# A minibinder against a bacterial thioredoxin-like domain

The starting design is a 63-residue minibinder that lays a strand between two strands of its target, a bacterial thioredoxin-like fold domain-containing protein, with helices packed on either side.

Target sequence: MDTVSYPHKEVIEFINSSLIPLRARSDAQPLATDFNLKWTPTLIILDTEGKEHHRTVGFLSPEELIPSLLLGIAKVHFDLNAFKEALSYMEKILSDFPKSSMAPEAIYLKGVCQYKDTKNPKGLKEAYEQLQAKYPENEWTKRAYPYRLL

Starting design: NSSDAEKFALLMQAFKSGEEVDVIRRAVYKAIRRKKEEEKKEGKPEKPFILMIYSEEEVKRAQ

Predicted starting complex, target first:
């Protein structure tokens, strides 16, 4: 596969293949709205019923933006109890963007998805072990701490 | 910084022909329903949506 890095082109191709884009101007007045819009740019991931599952505020580099959007898609599936699908996206984040700041959360949620899909707690313990080894001070490692005894 | 604004302006230009919605929730829901029917007629798999919030002034200024 082509690995040419044109960051804006890669993001455009990802959005076109994985999402359906909608555009909206920010309000002229900074008032609370249905989406609580306070900053631009803001990118909001919605499910097919229009419910928000994830947002990214401010512009991220392509190597951070794509894994952020993948995490948003994964959270759509996770929130809808589609744990096999959510797991697939977590694995894609970890495989394709292992250095992204989304990787600790992806490790955590992968473990949760494995548990919810199979009822086997081994995935939760492995998530803690991976998080403690690579990200010992990370918020997701702290959240995974109870899983160390499983 | 100006480089980040330029990158975002290019992103918005790439989706210039994309579905434009008002910032109210009802307009977003109507656009979602319309796009779902279009995708269904074309036999495409369902995909989640990305709502891209922008400032027209900032995008124009960065171009």
């Amino acid at each position: 596969m082509d690995t040419v890095s044109y960051p804006h082109k890669e993001v455009i191709e990802f959005i076109n293949s994985s999402l359906i884009p909608l555009r909206a101007r920010s309000d002229a007045q900074p008032l609370a709205t249905d989406f609580n819009l306070k900053w631009t740019p803001t990118l909001i991931i919605l499910d097919t019923e229009g419910k928000e599952h994830h947002r990214t505020v401010g512009f991220l580099s392509p190597e951070e933006l794509i894994p952020s959007l993948l995490l948003g898609i994964a959270k759509v599936h996770f929130d809808l109890n589609a744990f096999k699908e959510a797991l697939s996206y977590m694995e894609k984040i970890l495989s394709d963007f292992p250095k992204s700041s989304m990787a600790p959360e992806a490790i955590y949620l992968k473990g949760v998805c494995q548990y919810k899909d199979t009822k086997n707690p081994k995935g939760l313990k492995e998530a803690y072990e991976q998080l403690q080894a690579k990200y010992p001070e990370n918020e997701w490692t702290k959240r995974a701490y109870p899983y160390r005894l499983l | 910084n100006s480089s980040d604004a330029e990158k975002f302006a290019l992103l918005m230009q790439a989706f210039k022909s994309g579905e434009e919605v008002d910032v109210i929730r009802r307009a977003v829901y109507k656009a979602i329903r319309r796009k779902k029917e279009e995708e269904k007629k074309e036999g495409k798999p369902e995909k989640p949506f990305i709502l891209m919030i922008y400032s027209e002034e900032e995008v124009k200024r960065a171009q």

The binder's strand, F49 to Y54, pairs with target I20 to A24 and T42 to L46. Helix 1 lies across target I12, P41 and F59, the following loop runs past target R23, and helix 2 reaches target F35 and T48. All structures and binding changes here are computed predictions, not laboratory measurements.

Each mutation is in the binder, and each mutant is compared with the reference, the best design up to that point.

## Helices 1 and 2

What does K7F do in helix 1? It brings a large predicted gain. The lysine has no steady partner, whereas the phenylalanine packs against target F59, L60 and L65, and binder L10 and L11 also pick up contacts. The ring probably covers a hydrophobic patch that a charged side chain cannot use. This mutant becomes the reference.

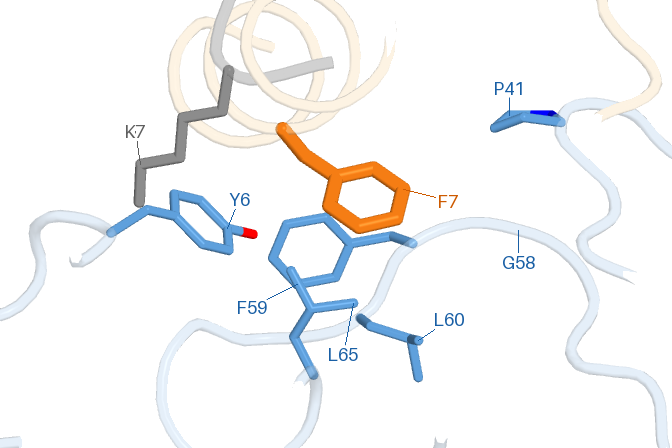
K7F beside target F59, L60 and L65, with the old side chain gray, the new one orange and target residues blue. These views use one predicted model apiece and draw its polar contacts as dashes; the text goes by what most predictions agree on, which may be fewer bonds.

How does K36L fare in helix 2? It is strongly disfavored by the calculation. The lysine rests on target T48 and forms a salt bridge with target E49. Leucine cannot pair with that charge, which may explain the loss, but the mutant's placement is too uncertain to read contacts from.

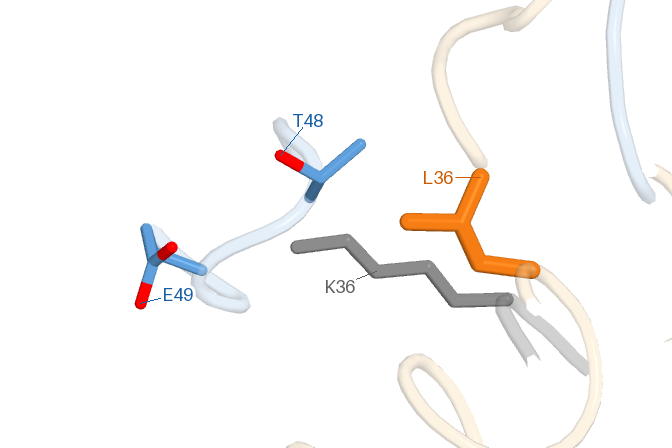
K36L with target T48 and E49.

## The strand and the approach to target R23

What follows from M52L, in the strand? The mutation is predicted to stabilize the complex and is carried forward. Both residues make backbone hydrogen bonds to target L22 and A24 and pack against target R23 and L43. Leucine's lower flexibility may help, though the contacts reveal no clear cause.

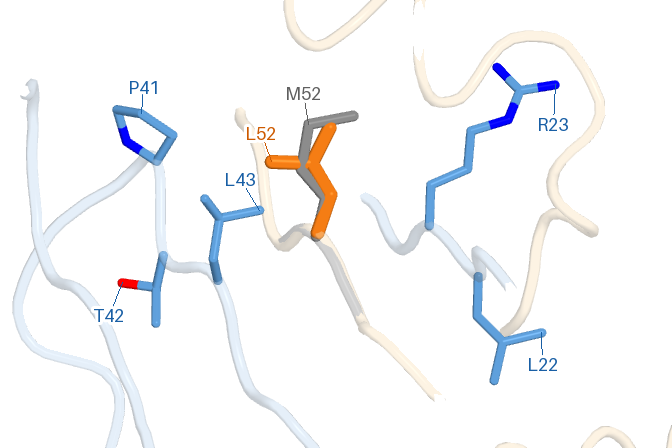
M52L with target L22, R23 and L43.

And G18A, in the loop after helix 1? The result is a large predicted loss. Alanine, like glycine, bonds to target R23 through its backbone, but the pose shifts: binder F7 leaves target L60, and binder L11 leaves target P41. The loop may need a conformation that glycine adopts more easily.

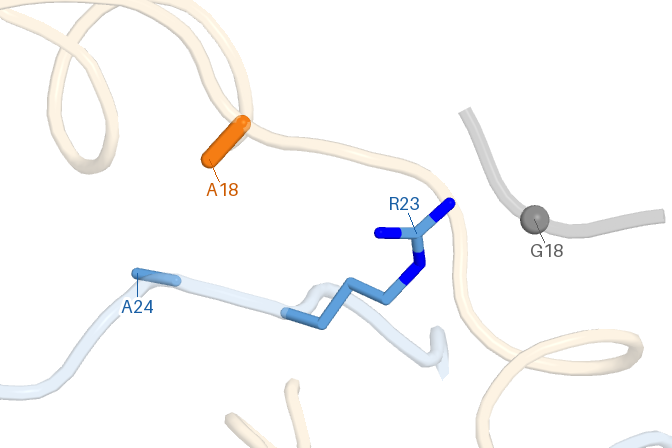
G18A near target R23 and A24, with the old binder laid onto the new pose.

What happens when P48F, I50P and Y54A arrive together, in and just before the strand? They are computed to be highly unfavorable. Position 48 trades target L19, I20 and I73 for V76 and H77. Proline at 50, lacking an amide hydrogen, loses the bond to target L22, along with most of isoleucine's packing. Alanine at 54 gives up the ring's contacts and pairs with target L22 and A24 instead of A24 and S26. The strand seems to slip, but no single mutation can be blamed.

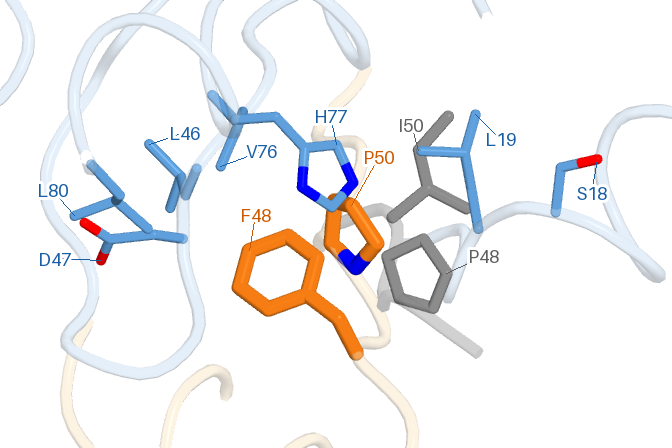
I50P and P48F near target L19, V76 and H77, with the old binder laid onto the new pose.

How about L11K, in helix 1? It is predicted to destabilize the complex severely. Leucine sits against target P41 and L43, while lysine touches target L65 instead. Placing a charge among these nonpolar side chains is probably costly.

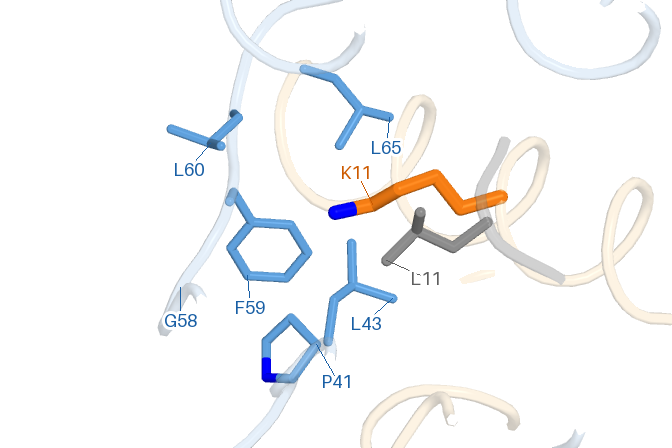
L11K with target P41, L43 and L65.

What does Y54Q do alone, at the strand's end? The calculation strongly disfavors it. Glutamine keeps the backbone bonds to target A24 and S26 but loses tyrosine's packing on target R23, A24 and R25. This suggests that the broad ring, well suited to lying against arginines, adds something backbone pairing cannot replace.

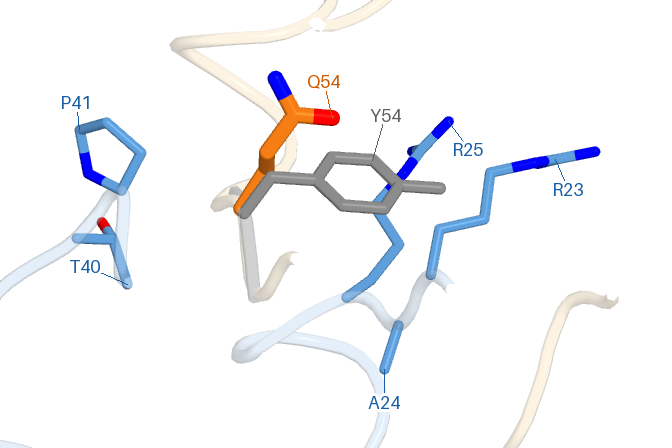
Y54Q with target R23, A24 and R25.

## The polar rim and loops

Where does Q13S, in helix 1, lead? It gives a predicted loss. Glutamine leans on target I12, which the shorter serine only grazes. Even a polar side chain can apparently contribute through its carbon stem.

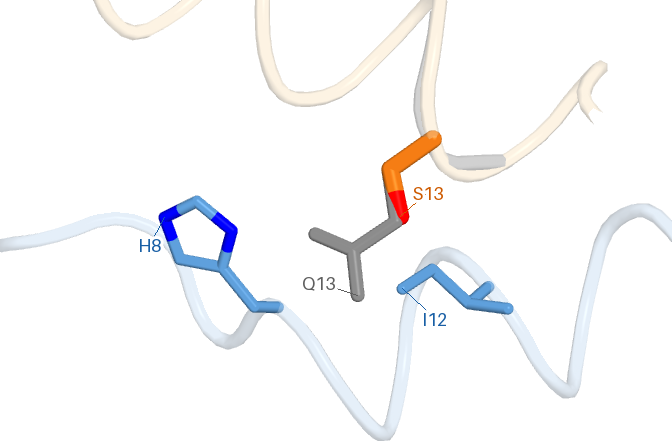
Q13S with target H8 and I12.

What comes of the charge reversal E56R in helix 3? It is predicted to be highly deleterious. Glutamate forms a salt bridge with target R25 while sitting near the like charge of target D27. Arginine inverts this, pairing with D27 and crowding the positive R25. The pairing with R25 seems the more valuable one.

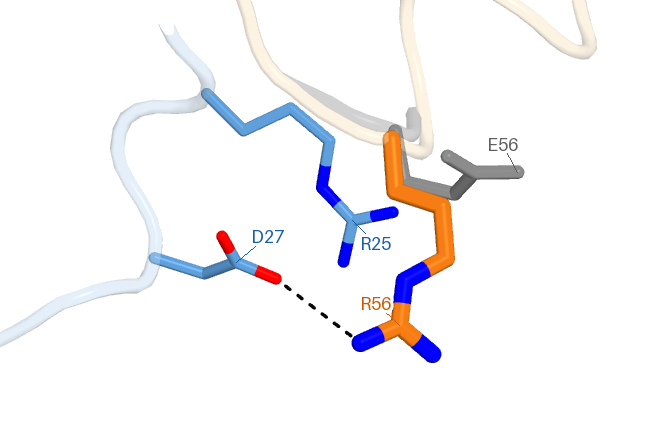
E56R with target R25 and D27.

How does I24T fare in the loop before helix 2? It is favored by the calculation and joins the reference. Isoleucine only brushes target D34 and F35, and threonine does the same while also skimming target Q29. A polar group may suit this lightly buried position, but the contacts hardly explain the gain.

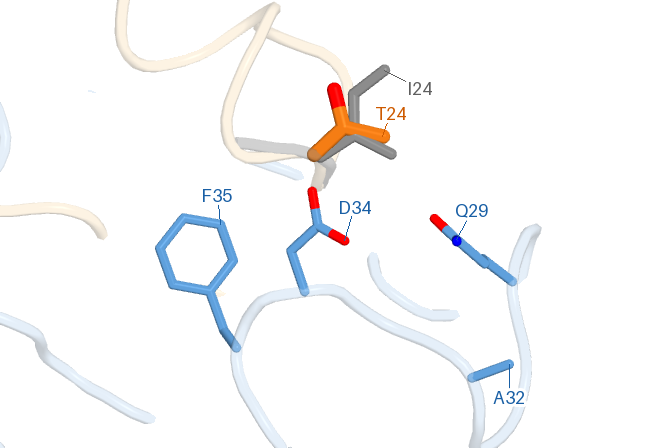
I24T with target Q29, D34 and F35.

And E46T, in the loop before the strand? It is computed to be unfavorable. Threonine still touches target T48 but loses glutamate's hydrogen bond to it, while binder K36 gains one to that residue's backbone. This exchange alone does not establish a cause.

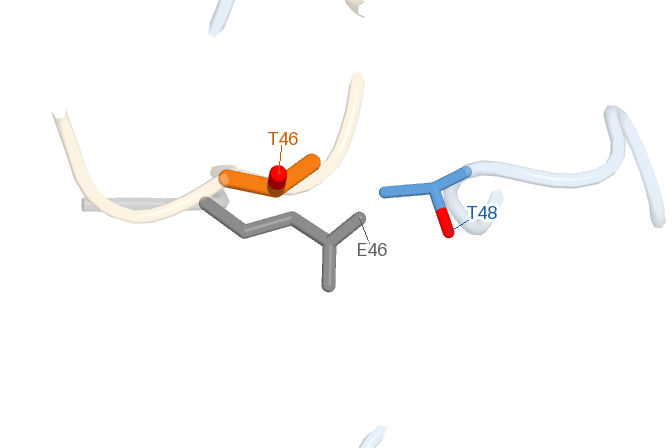
E46T with target T48.

What do the loop mutations E20Y and K47D do alongside I53M in the strand? Together they produce a large predicted loss. Position 20 loses its salt bridge to target R23, and position 47 its hydrogen bonds to the backbone of target N16 and S17. Methionine at 53 keeps target L37 but exchanges target S26 and F35 for L31 and A32. The lost polar contacts are plausible causes, though the three effects cannot be separated.

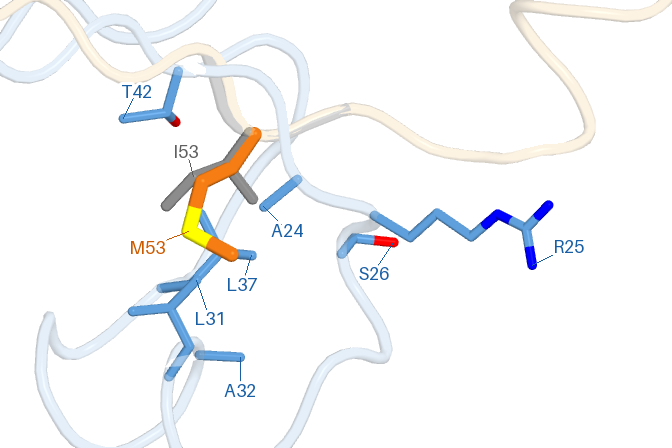
I53M with target S26, L31, A32 and L37.

## The hydrophobic surfaces and their borders

What is the effect of F15Y, at the end of helix 1? It is predicted to be deleterious. The ring stays against target P21, L22, R23 and L43, but loses its contact with target I15 and its backbone bond to target R23. Binder E6, F7 and L10 also leave target Y6. The added hydroxyl may fit poorly and nudge the helix.

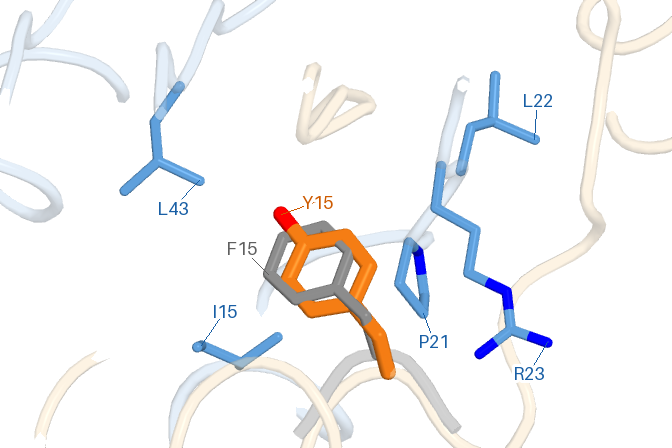
F15Y with target I15, P21, L22, R23 and L43.

How does E46L compare, back in the loop before the strand? It is predicted to be neutral, so the reference stays. Leucine, like threonine, touches target T48 without hydrogen bonding to it. The missing bond is therefore unlikely to be the whole explanation for E46T, and side-chain length or shape may matter.

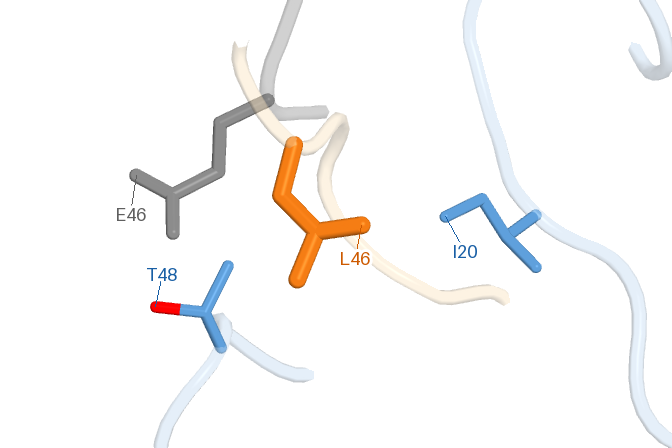
E46L with target I20 and T48.

What about F8N in helix 1? The calculation finds little difference, and the mutation is not kept. Phenylalanine packs on target P41, which asparagine scarcely reaches, so this ring appears dispensable.

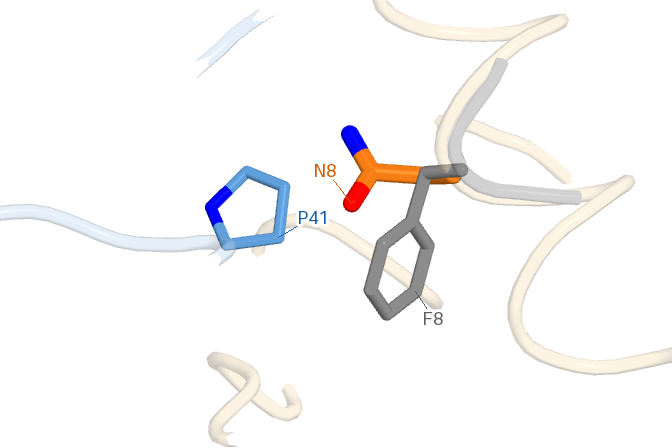
F8N with target P41.

What happens with the reversion T24I plus A31L and I32V in helix 2? The set is predicted to destabilize the complex greatly. Isoleucine at 24 now packs on target F35 and L46. Leucine at 31 makes less contact with target L22 than alanine does, and valine at 32 keeps target T48 but loses L46. Undoing I24T may contribute, as may a poorer fit of the helix, but the shares are unknown.

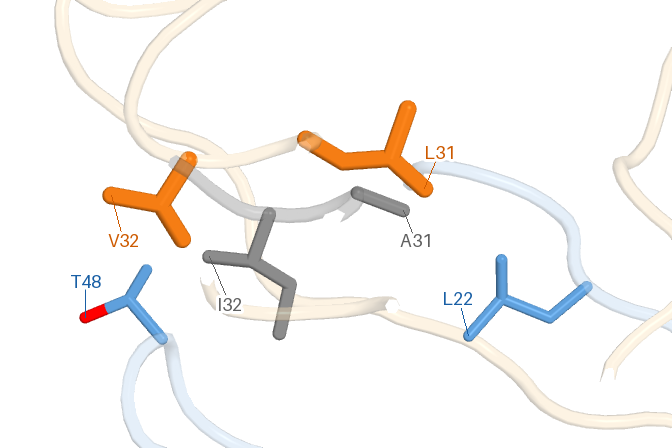
I32V and A31L near target L22 and T48, with the old binder laid onto the new pose.

How does L11V fare in helix 1? It yields neither a predicted gain nor a loss, and leucine stays. Valine largely gives up leucine's contact with target L43. Set beside L11K, this suggests that avoiding a charge here matters more than filling the space.

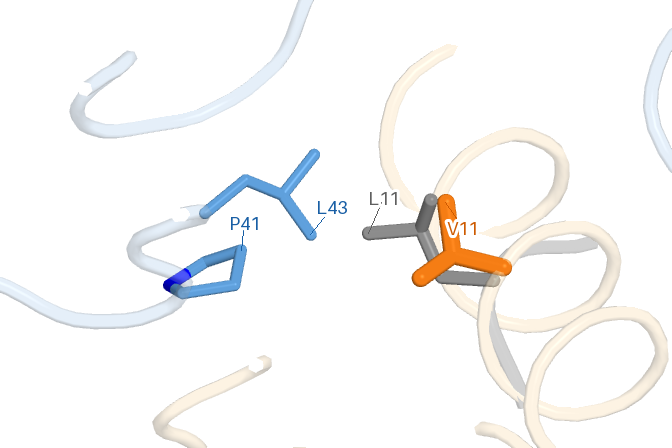
L11V with target P41 and L43.

What do E6Y in helix 1, L51F in the strand and E58D in helix 3 do together? The combination is predicted to be neutral and is set aside. Position 6 moves from target Y6 to target H8 and P62. Phenylalanine at 51 adds target A24 and L46 to leucine's contacts, and aspartate at 58 preserves the hydrogen bond to target T40. Packing is lost elsewhere, so gains and losses may cancel.

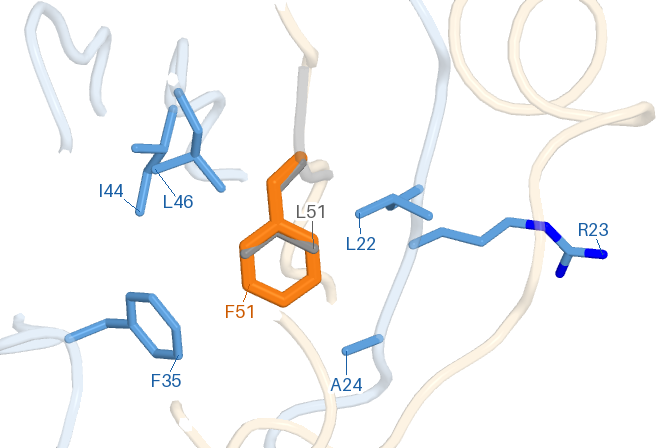
L51F with target L22, A24, F35, I44 and L46.

And R25L in helix 2, with the loop mutation K47R and, again, E58D? This mutant is predicted to be beneficial and becomes the reference. Leucine at 25 keeps the packing on target D34 and F35 but drops arginine's side-chain bond to the D34 backbone. Arginine at 47 extends lysine's hydrogen bonding from the backbone of target N16 and S17 to that of L19. Aspartate at 58 still bonds to target T40, now joined by binder S55. Any of the three could be responsible.

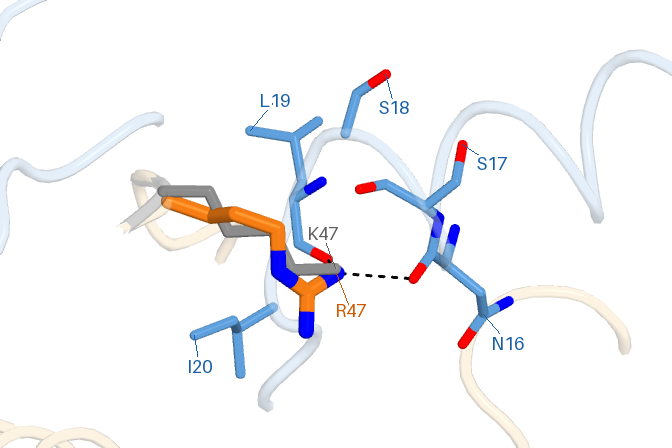
K47R with target N16, S17 and L19.

## What this target wants

The best design carries K7F, I24T, R25L, K47R, M52L and E58D. It shows a large predicted gain over the start, and its interface is modelled with confidence.

Final design: NSSDAEFFALLMQAFKSGEEVDVTLRAVYKAIRRKKEEEKKEGKPERPFILLIYSEEDVKRAQ

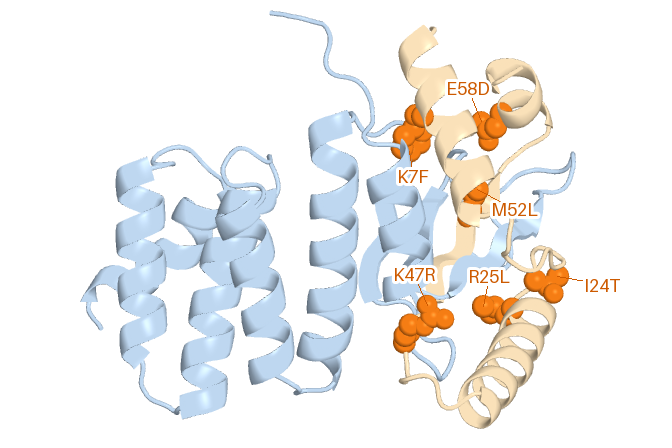
The final complex, with the target pale blue, the binder pale orange and side chains that differ from the start as orange spheres.

The predictions favor a hydrophobic binder strand paired on both edges, with leucine at 52 and tyrosine at 54 against target R23 and R25. In helix 1, they favor phenylalanine at 7 on the target's F59, L60 and L65 patch, phenylalanine at 15, a nonpolar residue at 11 and glutamine over serine at 13. Binder position 8 appears tolerant.

Around this core, they favor binder K36 facing target E49, binder E56 facing target R25, glycine at 18 and threonine at 24. Binder L25, R47 and D58 are supported only as a group.

The calculations argue against lysine at 11, a ring hydroxyl at 15, threonine at 46, losing the ring at 54 or the positive charge at 36, and reversing the charge at 56. Proline within the strand and an acidic residue at 47 are also suspect, though each appears only alongside other mutations.